# Nanobody swaps against a DUF4440 protein

A threonine at the end of a helix marks this site, offering its backbone to the binder for hydrogen bonding. It belongs to a DUF4440 domain-containing protein from Actinomycetes, and the binder is a 115-residue nanobody, numbered sequentially. All structures and binding effects here are computed, not measured.

Target sequence: MSNQPDQDVVDVVETYVRGVTTADAPTVASAFSDDAHMWGYLGDEYVSVPISGFLEVVATGPDPAEWIEDYHHAIRDVEVSGDVARAVLDETGYAGANFTNYFTLVRASERWQIVSKTFMLTE

Starting nanobody: QVQLQESGGGLVQAGGSLRLSCAASGSVSRILLMTWYRQAPGKQREWVATMLGDEIIMYASSVEGRFTLSRDNAKNTVYLQMNSLKPEDTAVYYCNLFGDNEAYWGQGTQVTVSS

Predicted complex (target, then binder):
Amino acid sequence: MSNQPDQDVVDVVETYVRGVTTADAPTVASAFSDDAHMWGYLGDEYVSVPISGFLEVVATGPDPAEWIEDYHHAIRDVEVSGDVARAVLDETGYAGANFTNYFTLVRASERWQIVSKTFMLTE
Amino acid sequence: QVQLQESGGGLVQAGGSLRLSCAASGSVSRILLMTWYRQAPGKQREWVATMLGDEIIMYASSVEGRFTLSRDNAKNTVYLQMNSLKPEDTAVYYCNLFGDNEAYWGQGTQVTVSS
Repeated sequence: MSNQPDQDVVDVVETYVRGVTTADAPTVASAFSDDAHMWGYLGDEYVSVPISGFLEVVATGPDPAEWIEDYHHAIRDVEVSGDVARAVLDETGYAGANFTNYFTLVRASERWQIVSKTFMLTE
Repeated sequence: QVQLQESGGGLVQAGGSLRLSCAASGSVSRILLMTWYRQAPGKQREWVATMLGDEIIMYASSVEGRFTLSRDNAKNTVYLQMNSLKPEDTAVYYCNLFGDNEAYWGQGTQVTVSS
């Protein structure tokens, strides 16, 4: 069985992680399709924004220097079916909070890219 | 059309307090992110505090314990309560809002802390 597409998907999610942990919105953007969207919950607050909204959070949110020493992540449940995929990213200590992020991805023009992010604030 | 207006700046002696306000004029129904920055002359802009939704509040280590973020959704206003002010808190303070898929910046309000 080929594991290269699984690693390609993991690499895209790791690009996302690198972008958020360095507050580098262009790096985060490179992991996403241009028209990607995110949905989720911040406690009781429902969020639905184009990914450009998340890029703004990366660019103008808490400075990673203030939280990076407590940050940890894990990627799990990577599944690839031809040119589509899913992955889950668990984060602890992102800006003082914990998140589970569910990604769906497509491969277009030999590039994997995230098209959706669904997230939940966790304890 | 949404515009942000900061207010509440001014001159205060060290140890004093100020409360900054950032009021949105117009309709912003879903505020995801509220951030305060400050910039002193000749220095880079410094992150001060962020409220993400209504549950995550984080402060820069230089202000933690002295500054408090809050908001009044009925007034579309975000507040920064600044206590135990020091001369090094002197700066222009800017608010940033992200809501309804748009980012908004205010023009800034001057805070000057004399020794």

That threonine is the target's Thr60, which bonds to the nanobody's Thr35 and Tyr37. The site also takes in the loop from Gly61 to Asp63 and strand residues such as Leu42, Glu45 and Val47. Each step starts from the best design so far and is compared with it.

## Step 1: Leu33 to Pro

Binder Leu33, in CDR1, rests against Val57 on the target's helix. Predicted affinity following the swap turns out far lower, so Leu33 stays. The variant has no reliable bound arrangement to inspect. Proline restricts the backbone and lacks an amide hydrogen, which may distort the loop.

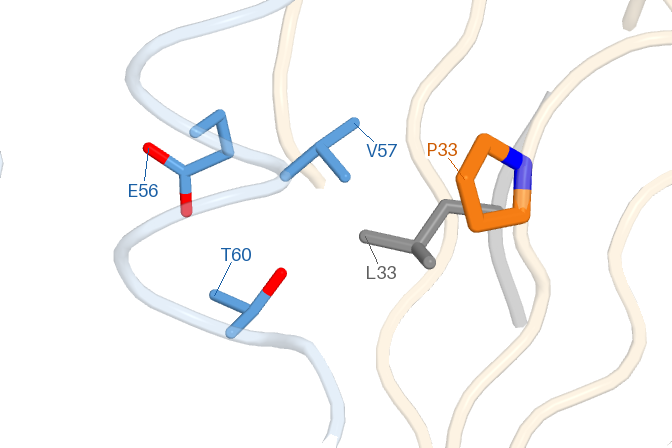
Leu33 to Pro near target Glu56, Val57 and Thr60, with the old side chain gray, the new one orange and target residues blue. Each close-up shows one of several predicted models, with close polar atoms joined by dashes; only those that persist from model to model count as bonds in the text.

## Step 2: Gly53 to Asp

Binder Gly53, in CDR2, only grazes the target's Leu42 and Glu45. The computed verdict on binding is that it worsens, and the swap is dropped. Aspartate reaches Leu42, but binder Met58 loses target Glu66. The loop may depend on glycine's small size or backbone freedom.

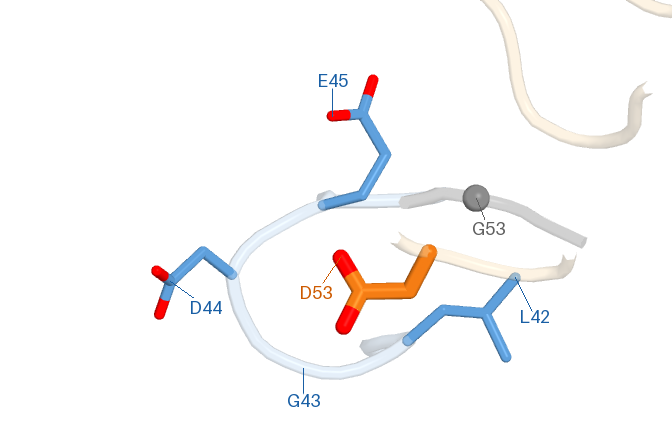
Gly53 to Asp beside target Leu42, Gly43, Asp44 and Glu45.

## Step 3: Thr50 to Asp

Binder Thr50, in CDR2, lies against the target's Pro62. Introducing aspartate lowers predicted affinity, so threonine remains. The Pro62 contact survives, while binder Asn101 loses target Val49. A carboxylate is probably costly to shield from water against a proline ring, which cannot compensate for its charge.

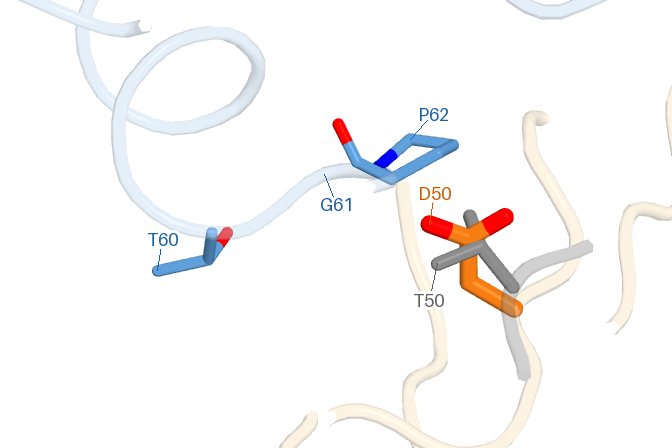
Thr50 to Asp by target Thr60, Gly61 and Pro62.

## Step 4: Leu32 to Phe and Tyr59 to Ile

Binder Leu32, in CDR1, touches the target's Val47, and binder Tyr59, in CDR2, skims target Glu66. The double variant's modelled engagement with the target intensifies, and both swaps are carried forward.

Phe32 spans the target's Met38, Val47, Val49, Gly53 and Val57, while Ile59 makes no lasting contact. Binder Asp54 gains a backbone hydrogen bond to target Glu45, though binder Ile56 and Met58 lose some contacts. An aromatic ring filling a hydrophobic patch between strands and helix is a plausible explanation, but the two swaps are not tested separately.

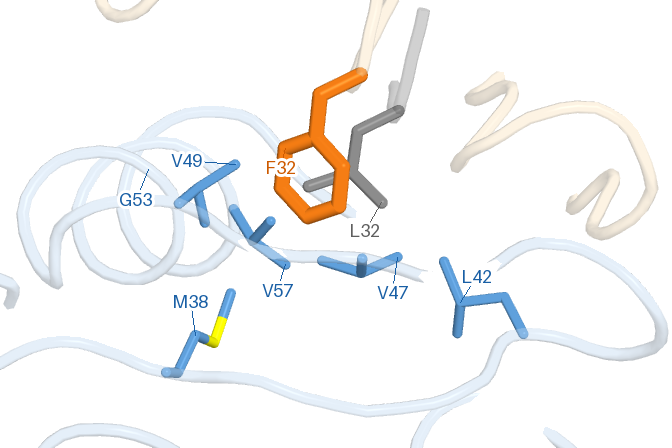
Leu32 to Phe among target Met38, Leu42, Val47, Val49, Gly53 and Val57.

## Step 5: Asp54 to Glu

Binder Asp54, in CDR2, sits against the target's Glu45, with that backbone hydrogen bond but also with like charges close together. Predicted binding strength seems higher than for the best design so far, and Glu54 is kept.

Its own contacts are unchanged and do not explain the gain. Elsewhere, binder Tyr37 gains a hydrogen bond to the backbone of target Ala59, while binder Thr35 loses its bond to Thr60. The longer side chain may give the neighboring charges more freedom to adjust.

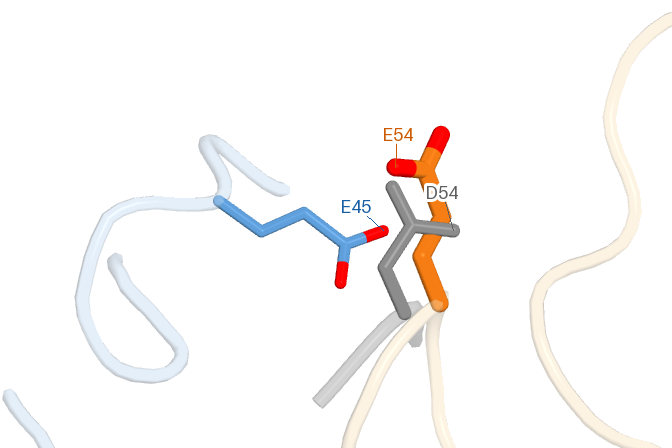
Asp54 to Glu next to target Glu45.

## Step 6: Thr50 to Trp

Binder Thr50 now only brushes the target's Thr60, Gly61 and Pro62. The tryptophan variant is predicted to bind less avidly than the best design so far and is set aside.

The indole covers target Gly61, Pro62 and Ala95, yet binder Tyr37 loses its hydrogen bonds to the Ala59 and Thr60 backbone, and Phe32 loses target Val49. The bulk probably shifts the nanobody on the helix. Together with the aspartate result, this suggests that the position suits something small and uncharged.

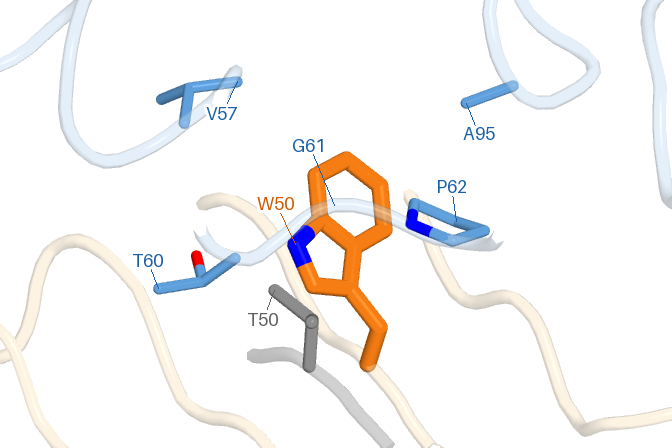
Thr50 to Trp near target Val57, Thr60, Gly61, Pro62 and Ala95.

## Step 7: Met58 to Phe

Binder Met58, in CDR2, leans on the target's Pro62. Computed affinity following the swap turns out higher, and Phe58 joins the best design so far.

The ring touches both Pro62 and Ala95 of the target. Binder Thr35 regains its bond to Thr60, Thr50 settles against Pro62, and Ile56 trades target Leu42 for Leu121. A large side chain with a flat face probably covers this part of the surface well.

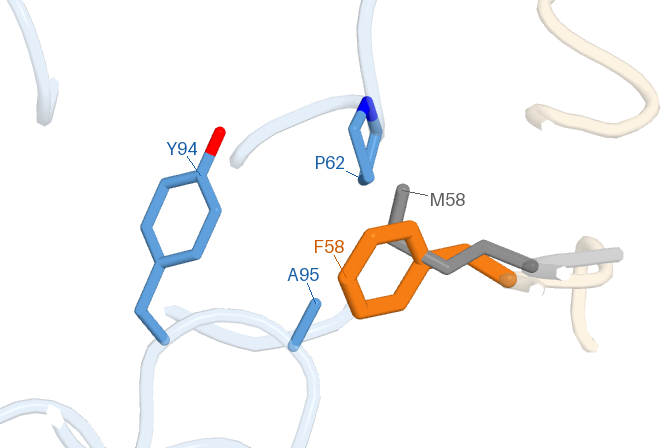
Met58 to Phe beside target Pro62, Tyr94 and Ala95.

## Step 8: Phe32 to Ala

Binder Phe32 fills the patch around the target's Met38, Val47, Val49, Gly53 and Val57. The predicted verdict is much worse binding, so the ring stays. Alanine hardly reaches target Leu42 and Val47, binder Leu33 loses Glu56, and Thr35 loses Thr60. Phe32 appears both to bury hydrophobic surface and to hold its neighbors against the helix.

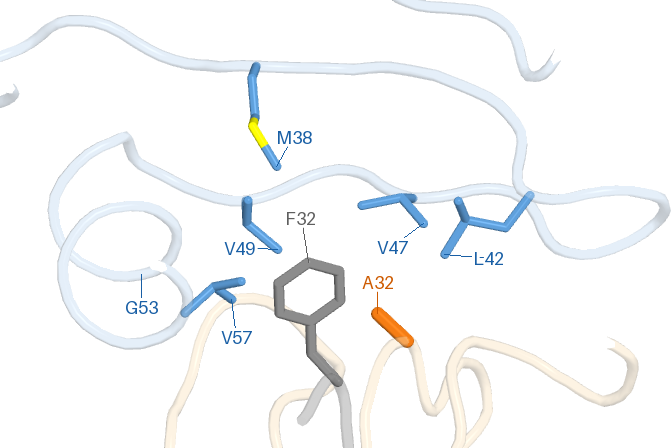
Phe32 to Ala among target Met38, Leu42, Val47, Val49, Gly53 and Val57.

## Step 9: Ile56 to Leu

Binder Ile56, in CDR2, contacts the target's Leu121. Introducing leucine keeps modelled affinity about the same, and isoleucine is retained. Leucine merely grazes target Leu42 and Phe99, which suggests that the Leu121 contact contributes little.

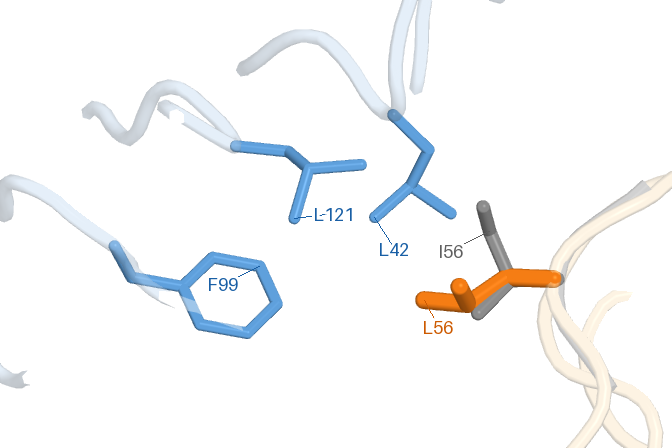
Ile56 to Leu near target Leu42, Phe99 and Leu121.

## Step 10: Glu54 to Asn and Phe98 to Leu

Binder Glu54 adjoins the target's Glu45, while binder Phe98, in CDR3, lies along Ser52, Gly53 and Glu56 of the target helix. This variant's predicted engagement fades sharply, and neither swap is kept.

Asn54 hydrogen-bonds to Glu45 without the charge conflict, but Leu98 retains only target Gly53. Binder Phe32 also loses target Met38, Gly53 and Val57. A flat ring suits a helix face opened up by glycine, so its removal may loosen the area, although either swap could be responsible.

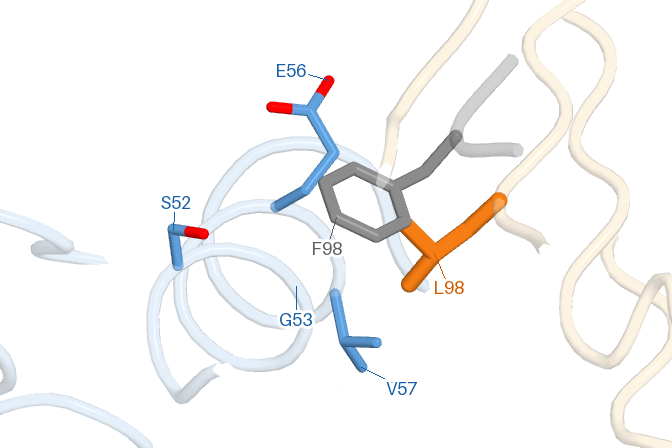
Phe98 to Leu against target Ser52, Gly53, Glu56 and Val57.

## Step 11: Phe58 to Arg

Binder Phe58 covers the target's Pro62 and Ala95. Computed binding strength seems level with the best design so far, which keeps Phe58. Arginine still lies on Pro62 and hydrogen-bonds to the Ala95 backbone. Its long chain and flat guanidinium group may stand in for the ring.

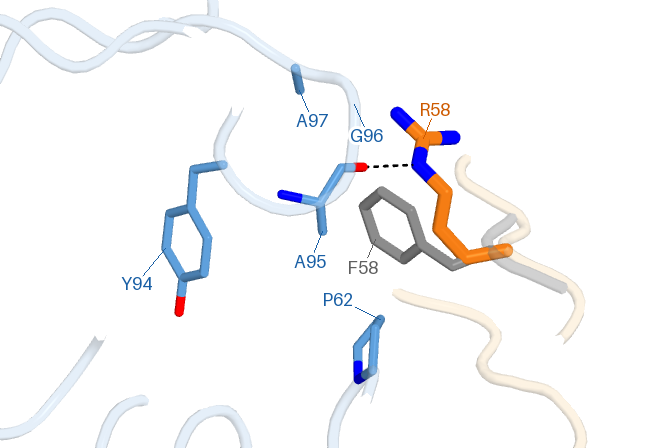
Phe58 to Arg by target Pro62, Tyr94, Ala95, Gly96 and Ala97.

## Step 12: Phe58 to Asn

The starting point is again binder Phe58 on target Pro62 and Ala95. The asparagine variant is expected to bind less avidly and is discarded.

Like arginine, it touches Pro62 and bonds to the Ala95 backbone, so that bond alone seems insufficient. Binder Thr50 loses Pro62, and binder Asn96 loses a hydrogen bond to target Thr60. Asparagine is probably too small to support the surrounding fit.

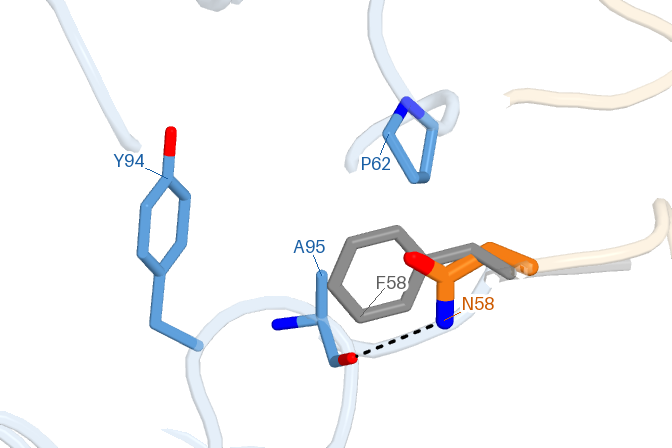
Phe58 to Asn beside target Pro62, Tyr94 and Ala95.

## Step 13: Glu55 to Arg

Binder Glu55, in CDR2, makes only glancing contact with the target's Glu45. Predicted affinity following the charge reversal turns out essentially unchanged, so Glu55 remains. Arginine forms a salt bridge with target Asp44, but at the rim of an interface, competition from water may cancel most of the benefit.

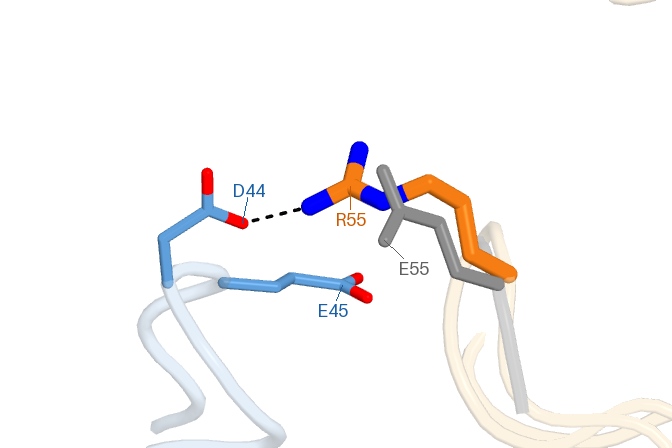
Glu55 to Arg near target Asp44 and Glu45.

## Step 14: Leu33 to Thr and Phe58 to Tyr

Binder Leu33 touches the target's Glu56 and Val57, and binder Phe58 touches Pro62 and Ala95. The modelled verdict for the pair is worse binding, and both are dropped.

Thr33 keeps only Val57. Tyr58 preserves the ring's contacts, though binder Thr50 loses Pro62 and Ile56 exchanges Leu121 for Leu42. Each swap adds a hydroxyl near nonpolar surface, which may be costly, but their effects cannot be separated.

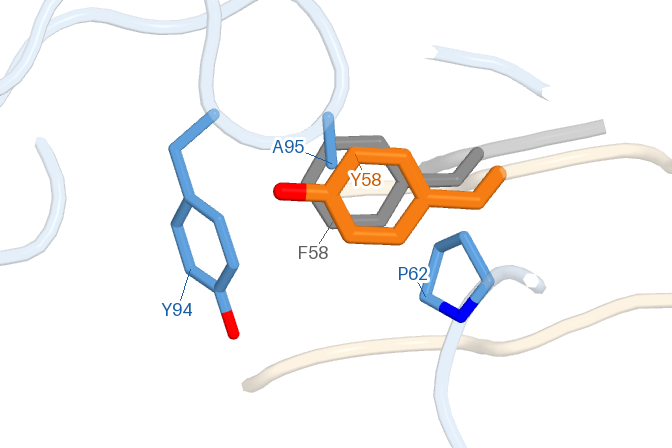
Phe58 to Tyr beside target Pro62, Tyr94 and Ala95.

## Step 15: Arg30 to Ser

Binder Arg30, in CDR1, scarcely reaches the target's Tyr46. Introducing serine leaves predicted affinity about where it is, and the swap is not adopted. Serine has no persistent target contact, so the arginine presumably adds little.

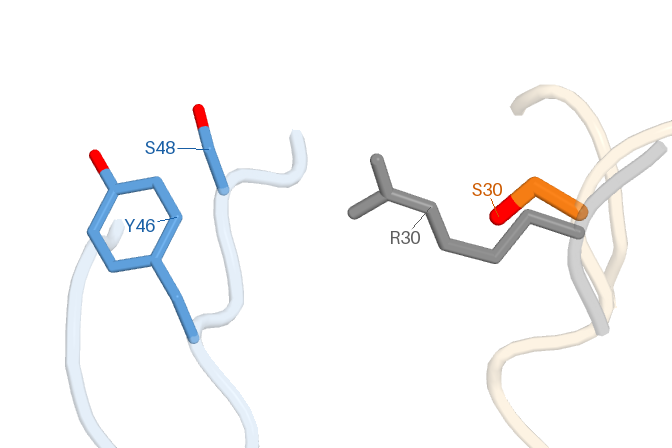
Arg30 to Ser near target Tyr46 and Ser48.

## Step 16: Leu33 to Val

Binder Leu33 sits on the target's Glu56 and Val57. The valine variant's computed engagement remains steady, and leucine stays. Valine keeps both contacts, whereas the similarly shaped threonine in step 14 keeps only Val57. The position seems to accept a modest aliphatic side chain, provided the backbone is not constrained as it is by proline.

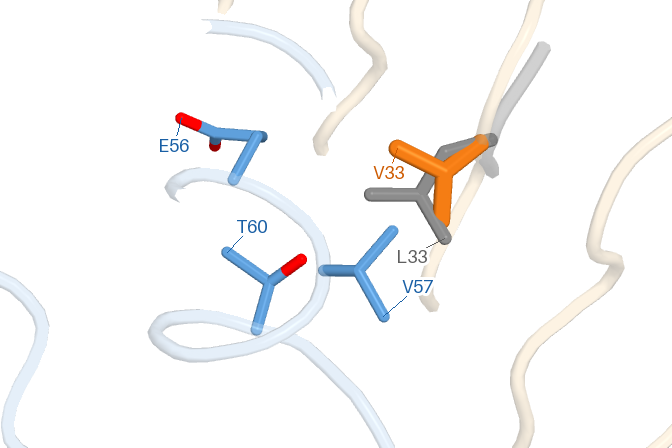
Leu33 to Val against target Glu56, Val57 and Thr60.

## Step 17: Arg30 to Ile

Binder Arg30 has just its faint contact with target Tyr46. Predicted binding strength with isoleucine seems level with the best design so far, so arginine is retained. Isoleucine finds no stable partner on the target. Charged, polar and hydrophobic residues all fare alike here, as expected of a peripheral position.

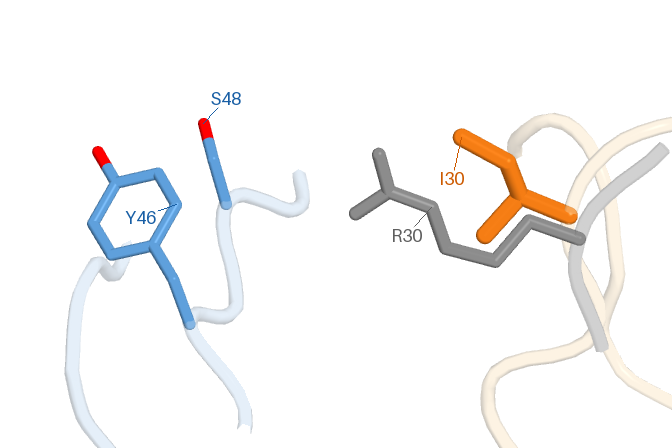
Arg30 to Ile near target Tyr46 and Ser48.

## Step 18: Gly53 to Arg

Binder Gly53 lies just within reach of the target's Leu42 and Glu45. The arginine variant is predicted to bind far less avidly, and glycine stays.

Arginine forms a salt bridge with Glu45 and a hydrogen bond to the backbone of target Tyr46. However, binder Ile56 moves from Leu121 to Leu42, and binder Asn96 loses its bond to target Glu56. Since both charges do poorly here, the likelier problem is that a side chain disturbs the shape or placement of CDR2.

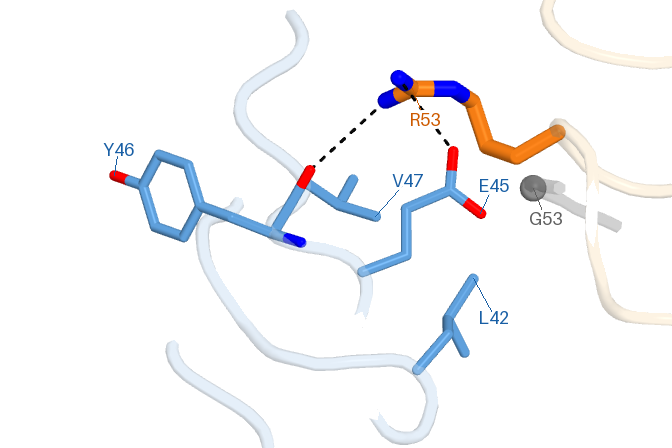
Gly53 to Arg by target Leu42, Glu45, Tyr46 and Val47.

## The resulting design

The best design overall is the one from step 7, carrying Leu32 to Phe, Asp54 to Glu, Met58 to Phe and Tyr59 to Ile. It is predicted to bind far better than the starting nanobody, with a confidently modelled interface.

Final nanobody: QVQLQESGGGLVQAGGSLRLSCAASGSVSRIFLMTWYRQAPGKQREWVATMLGEEIIFIASSVEGRFTLSRDNAKNTVYLQMNSLKPEDTAVYYCNLFGDNEAYWGQGTQVTVSS

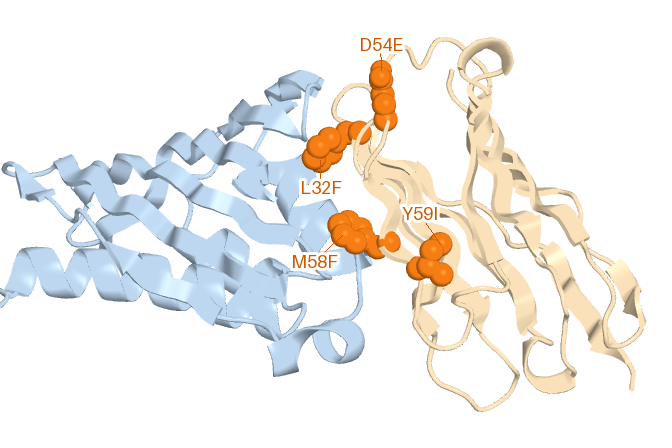
The whole final complex, with the target pale blue, the binder pale orange and side chains that differ from the start as orange spheres.

## What this target wants from a binder

The predictions favor a large hydrophobic ring at binder position 32, filling the patch around target Met38, Val47, Val49 and Val57, with leucine or valine beside it at 33. Binder position 58 wants a large side chain over target Pro62, and phenylalanine and arginine serve about equally. Glutamate is preferred to aspartate at binder position 54, for reasons the contacts leave unclear. Binder Phe98 looks worth keeping against the helix, although it is only changed as part of a pair.

The best model also has binder Thr35, Tyr37 and Asn96 hydrogen-bonding to target Thr60, and binder Trp47 lying along the following loop. These are never swapped, but several variants with weaker predicted binding disturb the Thr60 bonds.

On the binder, the predictions argue against proline at 33, alanine at 32, asparagine at 58, aspartate or tryptophan in place of Thr50, and either charge in place of Gly53. Positions 30, 55 and 56 tolerate the swaps tried. A new salt bridge or a wider contact is no guarantee of better predicted binding, especially when it costs the existing fit along the helix.